# Shaping a nanobody against a bacterial DUF480 protein

The binder covers a patch of strands and loops beside a short C-terminal helix on the target, a bacterial DUF480 domain-containing protein. All structures and binding outcomes here are computed, not measured.

Target: KFAHRFCNTEFGNLQLTEQQRAIICLMLLRGPQTPGELRTRSNRLAEFNNVTEVESALNALISAEHVIKHPREPGKRESRYSHLFADPQSAI

Starting nanobody: QVQLVESGGGLVQPGRSLRLSCAASGYLGSHAYVAWYRQAPGKQRELVASIYIDYGAYYADSVKGRFTISRDNGKNTVYLQMNSLKPEDTAVYYCNVGGKRYWGQGTQVTVSS

Predicted structure:
Amino acid sequence: KFAHRFCNTEFGNLQLTEQQRAIICLMLLRGPQTPGELRTRSNRLAEFNNVTEVESALNALISAEHVIKHPREPGKRESRYSHLFADPQSAI
Amino acid sequence: QVQLVESGGGLVQPGRSLRLSCAASGYLGSHAYVAWYRQAPGKQRELVASIYIDYGAYYADSVKGRFTISRDNGKNTVYLQMNSLKPEDTAVYYCNVGGKRYWGQGTQVTVSS
């Protein structure tokens, strides 16, 4: 499965930090998530001292064109973020 | 490498409709994200509409109910249906695939009496 391949490898030439790798793996496994959800779910994958560190890693991933930020939904405090990796069946 | 070519822009009167097309040279279905942005003279480029696979479509508040984004992976094309056009919609419209990775050259839309 595409998600398991990414989570079980070092992402090759992407040069991601441990924090960035954890975020991508969580998004591949669980879909779109907020910074709060990513922080809560990242234990044992990477350490984040606070949600601001998650947001910093997300911003770096956005600049690297691996993640996109969705607009905030009505009634929600945080925006959800999603990975930009292609559908596995269209790869190759 | 994906090359994108927008078409369908033009000069139209307020209240009319235009349909923009964005033809992709590579397989569109390999990309989870497609979008239309626009840039009016003297303003920053802004997101108009986007589709993220399995998450649905997003629309800027200024175009909700009037614009519809769609994609046809079989035809390698992204569309923007623009109804009830207003002078404020005047801009160059850009197709975007893969976040910031691939952009077209833009197509001019001018809404004026």
């Amino acid at each position: 499965k595409f998600a398991h391949r990414f989570c079980n490898t070092e992402f090759g030439n992407l040069q991601l930090t441990e924090q960035q790798r954890a975020i991508i793996c969580l998004m591949l496994l669980r879909g779109p998530q907020t910074p709060g959800e990513l922080r809560t779910r990242s234990n044992r994958l990477a350490e984040f001292n606070n949600v601001t560190e998650v947001e910093s890693a997300l911003n770096a991933l956005i600049s690297a064109e691996h993640v996109i930020k969705h607009p905030r939904e009505p009634g929600k405090r945080e925006s959800r973020y999603s990975h930009l990796f292609a559908d596995p069946q269209s790869a190759i | 490498q994906v090359q994108l070519v927008e078409s369908g822009g033009g000069l139209v009167q307020p209240g009319r409709s235009l349909r923009l097309s964005c033809a992709a040279s590579g397989y569109l279905g390999s990309h989870a994200y497609v979008a239309w942005y626009r840039q009016a003279p003297g303003k920053q480029r802004e997101l108009v509409a986007s589709i993220y696979i399995d998450y649905g479509a997003y629309y800027a508040d200024s175009v909700k109910g009037r614009f519809t984004i769609s994609r046809d992976n079989g035809k390698n094309t992204v569309y923007l249906q623009m109804n009830s056009l207003k002078p404020e919609d005047t801009a160059v419209y850009y197709c975007n695939v893969g976040g910031k990775r691939y952009w077209g050259q833009g197509t001019q839309v001018t809404v004026s009496s």

Numbering runs sequentially along each chain, not by an antibody scheme. Every substitution is in the binder, and each design is built on and compared with the template, the best design so far.

## Design 1

Problem: Do Tyr52His, Tyr55Asn and Arg101Ile reduce predicted affinity?

Solution: Yes, they reduce it, and no reliable pose emerges. In the template, CDR2's Tyr52 hydrogen-bonds to the target's His83 backbone, Tyr55 hydrogen-bonds to target Glu73, and CDR3's Arg101 forms a salt bridge with target Glu65. Shorter side chains may not reach, and isoleucine cannot pair with a charge.

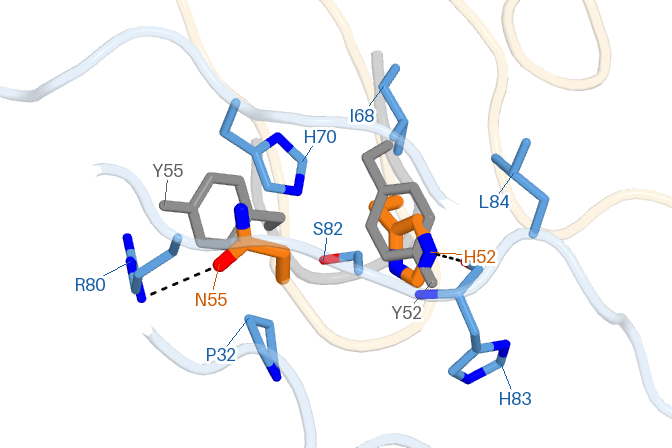
Tyr52His and Tyr55Asn near target His70, Arg80 and His83, with old side chains gray, new ones orange and target residues blue. These views use one predicted model apiece and draw its polar contacts as dashes; some don't hold up in repeat predictions, and the text doesn't count them.

## Design 2

Problem: Would dropping Ala32Gly, Gly99Glu and Lys100Arg mean missing a better binder?

Solution: No, predicted binding declines and the placement is uncertain. CDR1's Ala32 has no steady contact, while CDR3's Gly99 and Lys100 only graze target Leu84 and Glu65, respectively. Such faint contacts leave the decline unexplained.

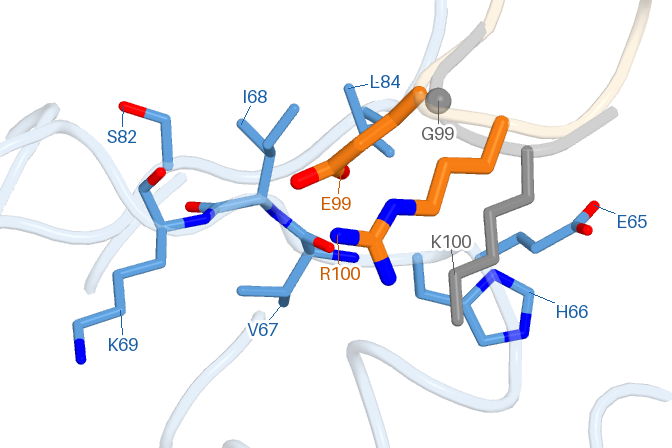
Gly99Glu and Lys100Arg overlaid on the template's pose near target Glu65 and Leu84.

## Design 3

Problem: What is the predicted effect of Tyr55Gly with Tyr58Phe?

Solution: Decline. The model cannot place this design confidently. Phenylalanine keeps the CDR2 ring that meets target Pro71, but glycine removes the ring lying against target Pro32, His70 and Arg80, plausibly the larger loss.

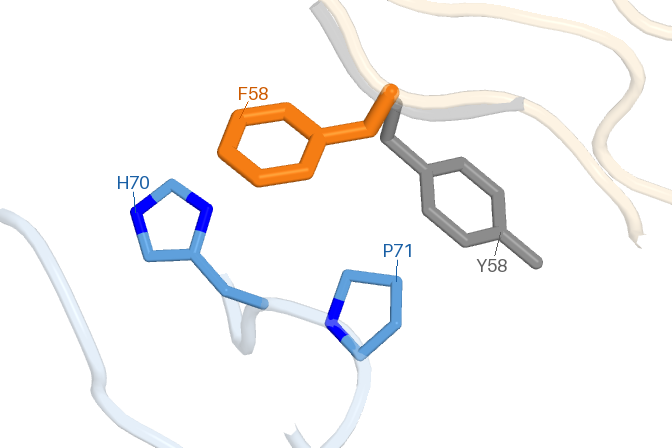
Tyr58Phe overlaid on the template's pose beside target His70 and Pro71.

## Design 4

Problem: Do Gly29Arg, Tyr55Ser and Arg101Asn weaken predicted binding?

Solution: Yes, and no dependable pose remains. Serine keeps a hydroxyl but lacks Tyr55's reach toward target Glu73, and asparagine lacks the charge for target Glu65. Arginine also adds bulk where CDR1's Gly29 brushes target Asp87 and Ser90.

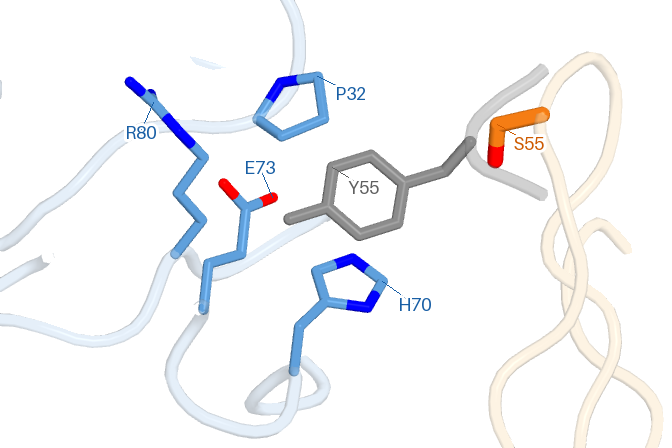
Tyr55Ser overlaid on the template's pose among target Pro32, His70, Glu73 and Arg80.

## Design 5

Problem: Would skipping Tyr27Phe, Gly29Tyr and Tyr33Val forfeit a better binder?

Solution: No, predicted binding falls, with no trustworthy pose. In the template's CDR1, Tyr27 rests on target Ser90 and Tyr33 on target Ile68 and Leu84. Altered packing or crowding at position 29 could be responsible.

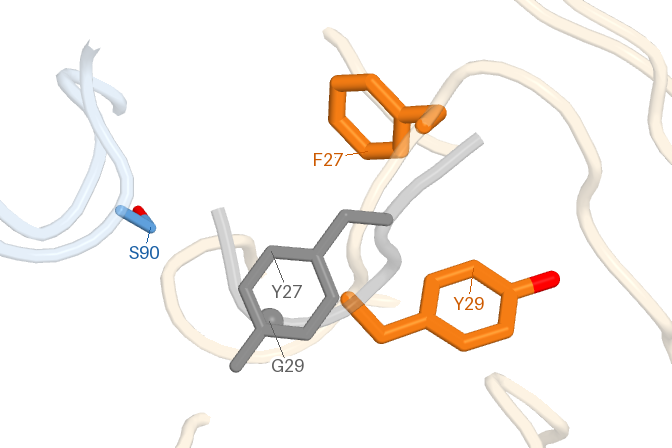
Tyr27Phe and Gly29Tyr overlaid on the template's pose near target Ser90.

## Design 6

Problem: What verdict sums up the prediction for Gly29Thr, Tyr52Asn and Tyr58Phe?

Solution: Decline. The pose is unresolved. Asparagine probably cannot reproduce Tyr52's fit against target His70 and Ser82, though the other substitutions may contribute.

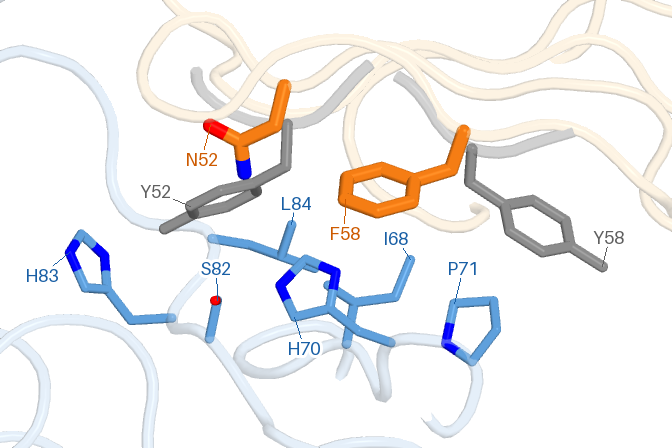
Tyr52Asn and Tyr58Phe overlaid on the template's pose near target His70, Pro71 and Ser82.

## Design 7

Problem: Do Tyr27Phe, Ser30Thr and Tyr52Phe lower predicted affinity?

Solution: Yes, conservative as they look, and the pose becomes doubtful. CDR1's Ser30 only skims target Ala86, Asp87 and Ser90. Phe52 lacks the hydroxyl to bond with the target's His83 backbone, a possible cause.

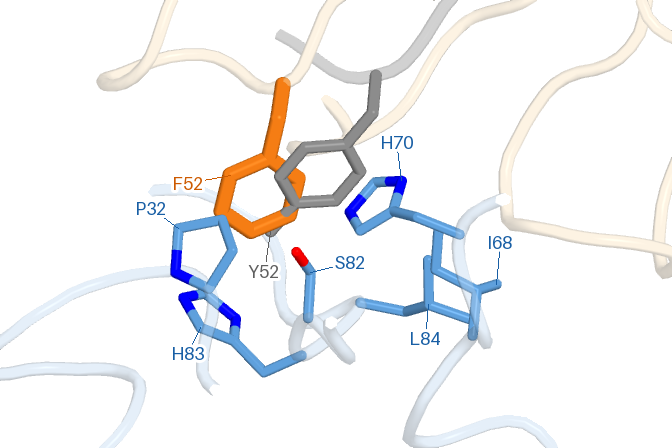
Tyr52Phe beside target His70, Ser82 and His83.

## Design 8

Problem: Would leaving out Gly29Phe, Ser30Gly and Tyr55Ser cost us a better binder?

Solution: No, predicted binding drops without a convincing pose. The CDR1 substitutions alter only light contacts, so losing Tyr55's ring and its bond to target Glu73 is again a suspect.

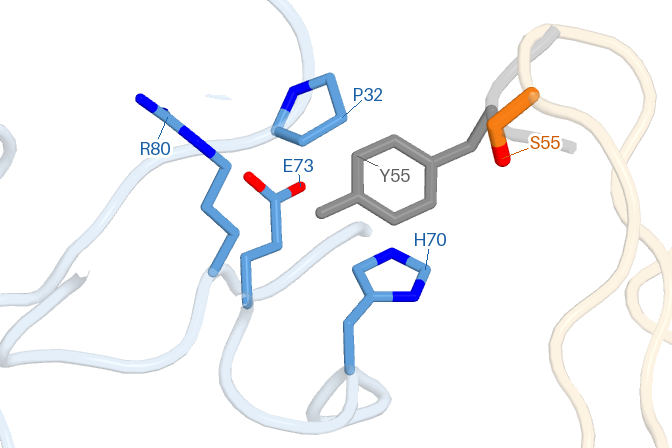
Tyr55Ser overlaid on the template's pose near target Pro32, Glu73 and Arg80.

## Design 9

Problem: What is expected from Tyr52Trp, Gly98Arg and Gly99Lys?

Solution: Decline. No pose is credible. Tryptophan is bulkier than Tyr52 and lacks its hydroxyl, while long, charged side chains may fit poorly where the CDR3 glycines skirt the target's hydrophobic Leu84.

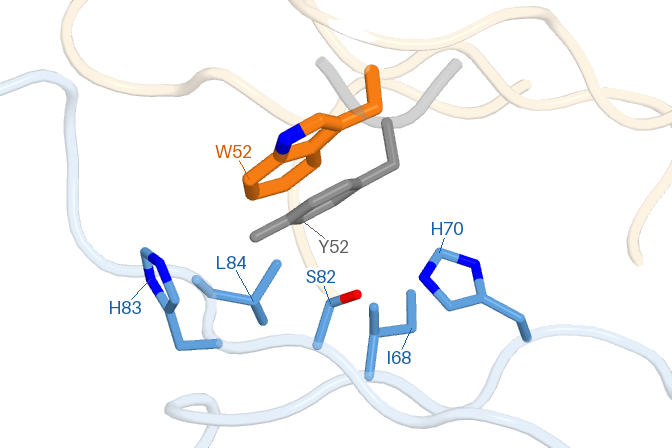
Tyr52Trp overlaid on the template's pose near target His70, His83 and Leu84.

## Design 10

Problem: Do Ala32Pro, Tyr58Phe and Lys100Pro reduce predicted affinity?

Solution: No, they raise it greatly, and this design becomes the template. Binder Pro32 gains packing against target Leu84, Pro100 turns a graze of target Glu65 into firm contact, and Phe58 stays on target Pro71. Prolines may stiffen the loops favorably, but no substitution is isolated.

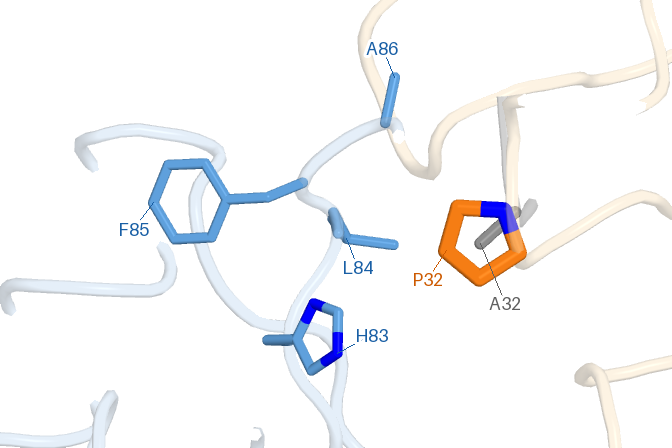
Ala32Pro beside target His83, Leu84, Phe85 and Ala86.

## Design 11

Problem: Would dropping Ser30Ile, Tyr33Thr and Gly99Ser mean missing a better binder?

Solution: Yes, it is predicted to bind better and becomes the template. Ile30 keeps the backbone hydrogen bond to target Asp87 and adds nonpolar packing on target Ala86, Pro88 and Ala91. Thr33 gives up target Ile68, retains Leu84 and bonds to the target's His83 backbone. Ser99 has no steady partner.

The pose also shifts. Framework Leu47 meets target Ile68, and binder Ser50 bonds to target His70. Tyr52 trades target His70 for Gly31 and loses its backbone bond to target His83, while binder Pro32 leaves target Leu84. The gain may reflect this whole rearrangement.

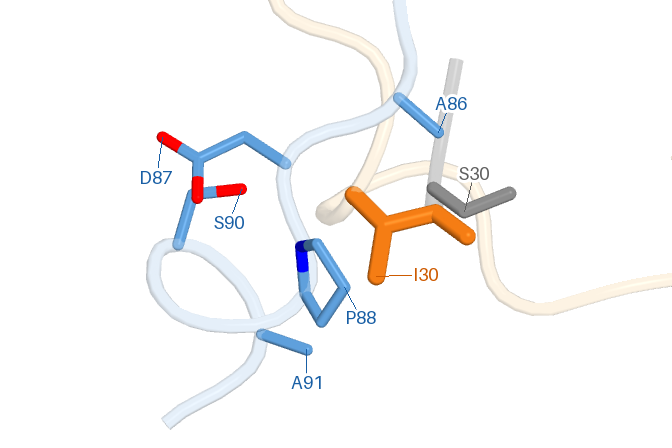
Ser30Ile beside target Ala86, Asp87, Pro88 and Ala91.

## Design 12

Problem: What effect on predicted binding do Ile30Ser and Pro32Ala have?

Solution: None. It ranks about level, so the template stays. Ser30 loses isoleucine's packing but keeps the backbone bond to target Asp87. Ala32 loses proline's contact with that residue and merely brushes target His83. New contacts, Tyr27 with target Ser90 and Arg101 with target Glu65, may compensate.

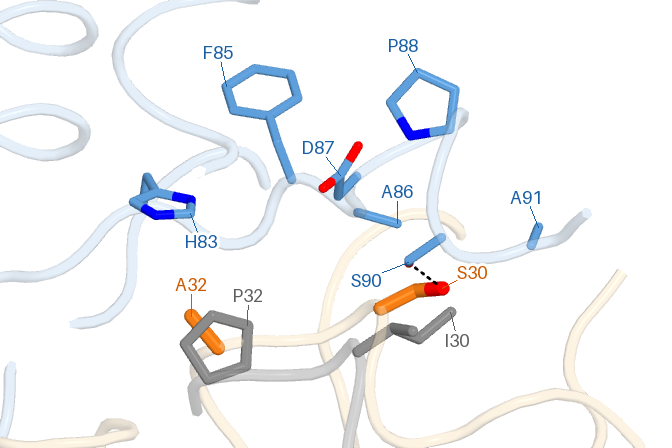
Ile30Ser and Pro32Ala near target His83, Asp87 and Pro88.

## Design 13

Problem: Do Ile30Val, Pro32Leu and Gly98Asp weaken predicted binding?

Solution: Yes, sharply, leaving no reliable pose. Since smaller residues at 30 and 32 are tolerated together, likelier causes are leucine crowding target Asp87 or aspartate placing a charge beside target Leu84.

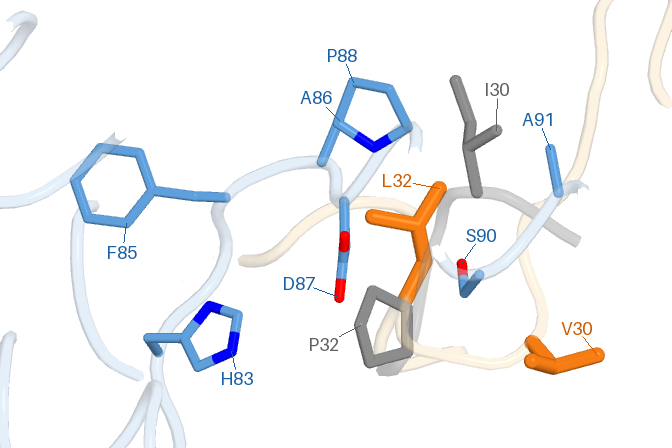
Ile30Val and Pro32Leu overlaid on the template's pose near target Ala86, Asp87 and Pro88.

## Design 14

Problem: Would skipping Gly29Ile, His31Phe and Tyr55Asn forfeit a better binder?

Solution: No, predicted binding falls steeply and the placement is uncertain. In the template, Gly29's backbone bonds to target Ser90, CDR1's His31 rests on target Ala86, and Tyr55 bonds to target Glu73 and Arg80. Extra CDR1 bulk or the missing tyrosine could each hurt.

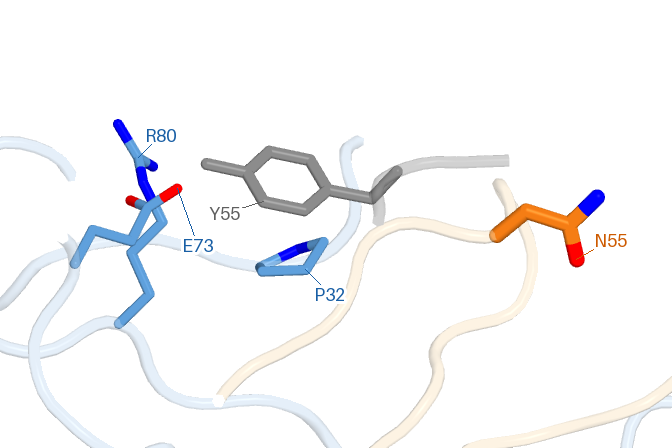
Tyr55Asn overlaid on the template's pose near target Pro32, Glu73 and Arg80.

## Design 15

Problem: Briefly, what is predicted for Tyr52Phe, Tyr55Leu and Gly98Ser?

Solution: A large decline, with no dependable pose. Neither phenylalanine nor leucine can supply the tyrosines' side-chain hydrogen bonds to target His83, Glu73 and Arg80. Nonpolar bulk alone seems insufficient, although Ser98, near target Leu84, may share the blame.

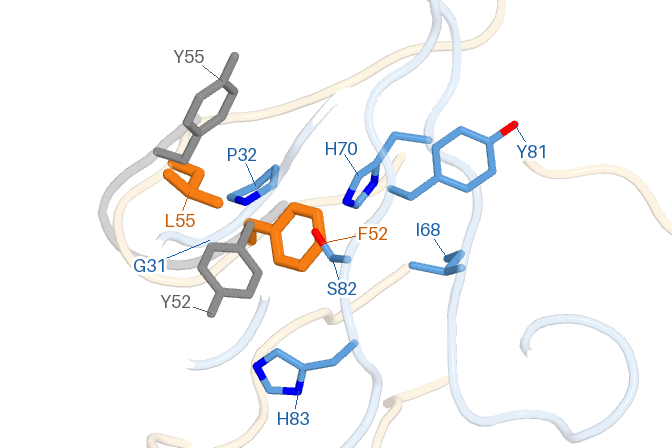
Tyr52Phe and Tyr55Leu overlaid on the template's pose near target Gly31, Pro32 and His83.

## Design 16

Problem: Do Gly29Ala and Arg101Lys lower predicted affinity?

Solution: No, they raise it, giving a new template. Ala29 keeps the backbone bond to target Ser90 and adds packing on target Ala91, and binder Pro32 now reaches target Ser90. Lys101, like the arginine it replaces, only grazes target Glu65. The contacts point to alanine's small methyl group, but it is not tested alone.

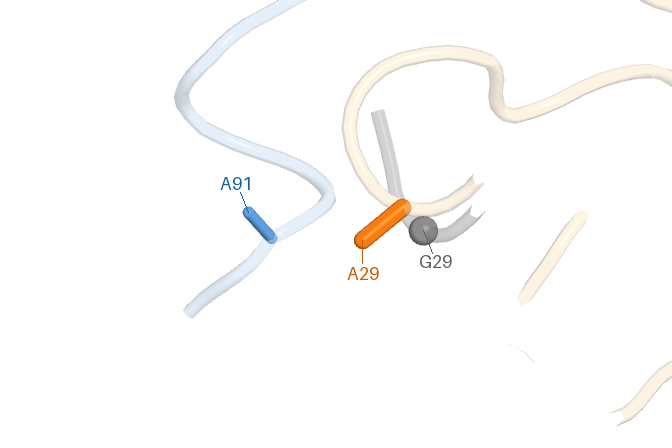
Gly29Ala beside target Ala91.

## Design 17

Problem: Would leaving out Thr33Val, Phe58Leu and Ser99Thr cost us a better binder?

Solution: No, predicted binding is far weaker. Val33 adds packing on target Ile68 and His70 but cannot keep threonine's bond to the target's His83 backbone. Leu58 retains target His70 and Glu73 but loses Pro32, Pro71 and Arg80. Thr99 loses the bonds Ser99 now makes to the backbone of target Glu65 and Leu84. Binder Ala29 and His31 lose contacts too, and extra packing by Ile30 and binder Pro32 apparently cannot compensate.

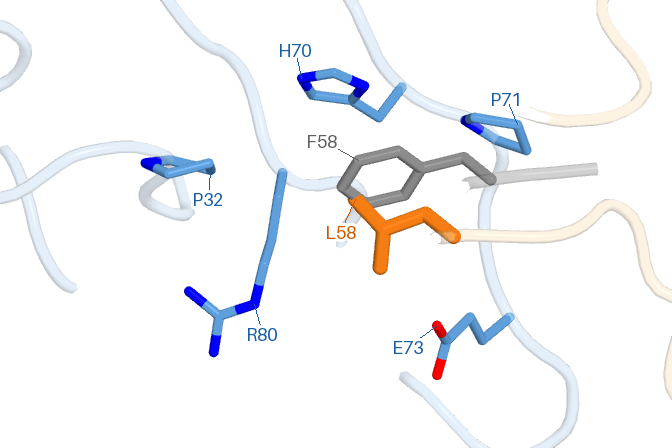
Phe58Leu among target Pro32, His70, Pro71, Glu73 and Arg80.

## What this target wants

Design 16 is the best overall, predicted to bind far better than the start through a confidently modelled interface.

Final nanobody: QVQLVESGGGLVQPGRSLRLSCAASGYLAIHPTVAWYRQAPGKQRELVASIYIDYGAFYADSVKGRFTISRDNGKNTVYLQMNSLKPEDTAVYYCNVGSPKYWGQGTQVTVSS

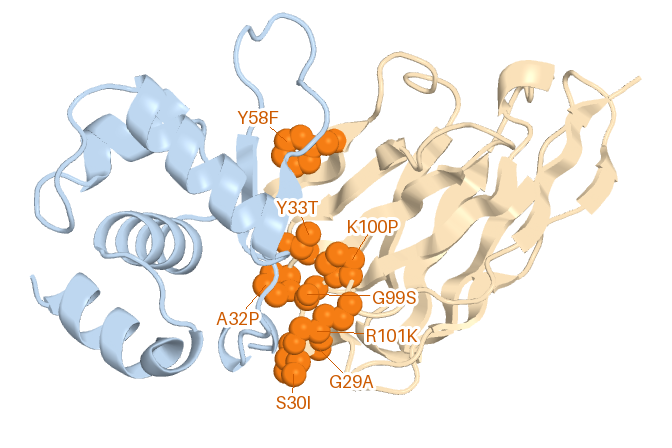
The final complex, with the target pale blue, the binder pale orange and side chains that differ from the start as orange spheres.

The predictions favor an aromatic CDR2. Tyr52 and Tyr55 combine packing on target Pro32 with hydrogen bonds to target His83 and Arg80, respectively. Phe58 spreads across target His70, Pro71 and their neighbors, supported by binder Leu47, Ser50 and Lys64.

They also favor small polar residues, Thr33 and Ser99, bonding to the target's backbone, with Pro100 against target Glu65. Along the target's C-terminal stretch, alanine suits binder position 29, while Ile30 and Pro32 can revert together with little predicted change.

The predictions argue against replacing either CDR2 tyrosine, adding side chains larger than alanine at 29, substituting Gly98, or trading hydrogen bonds for nonpolar packing. Each warning is an inference from substitutions tested in combination.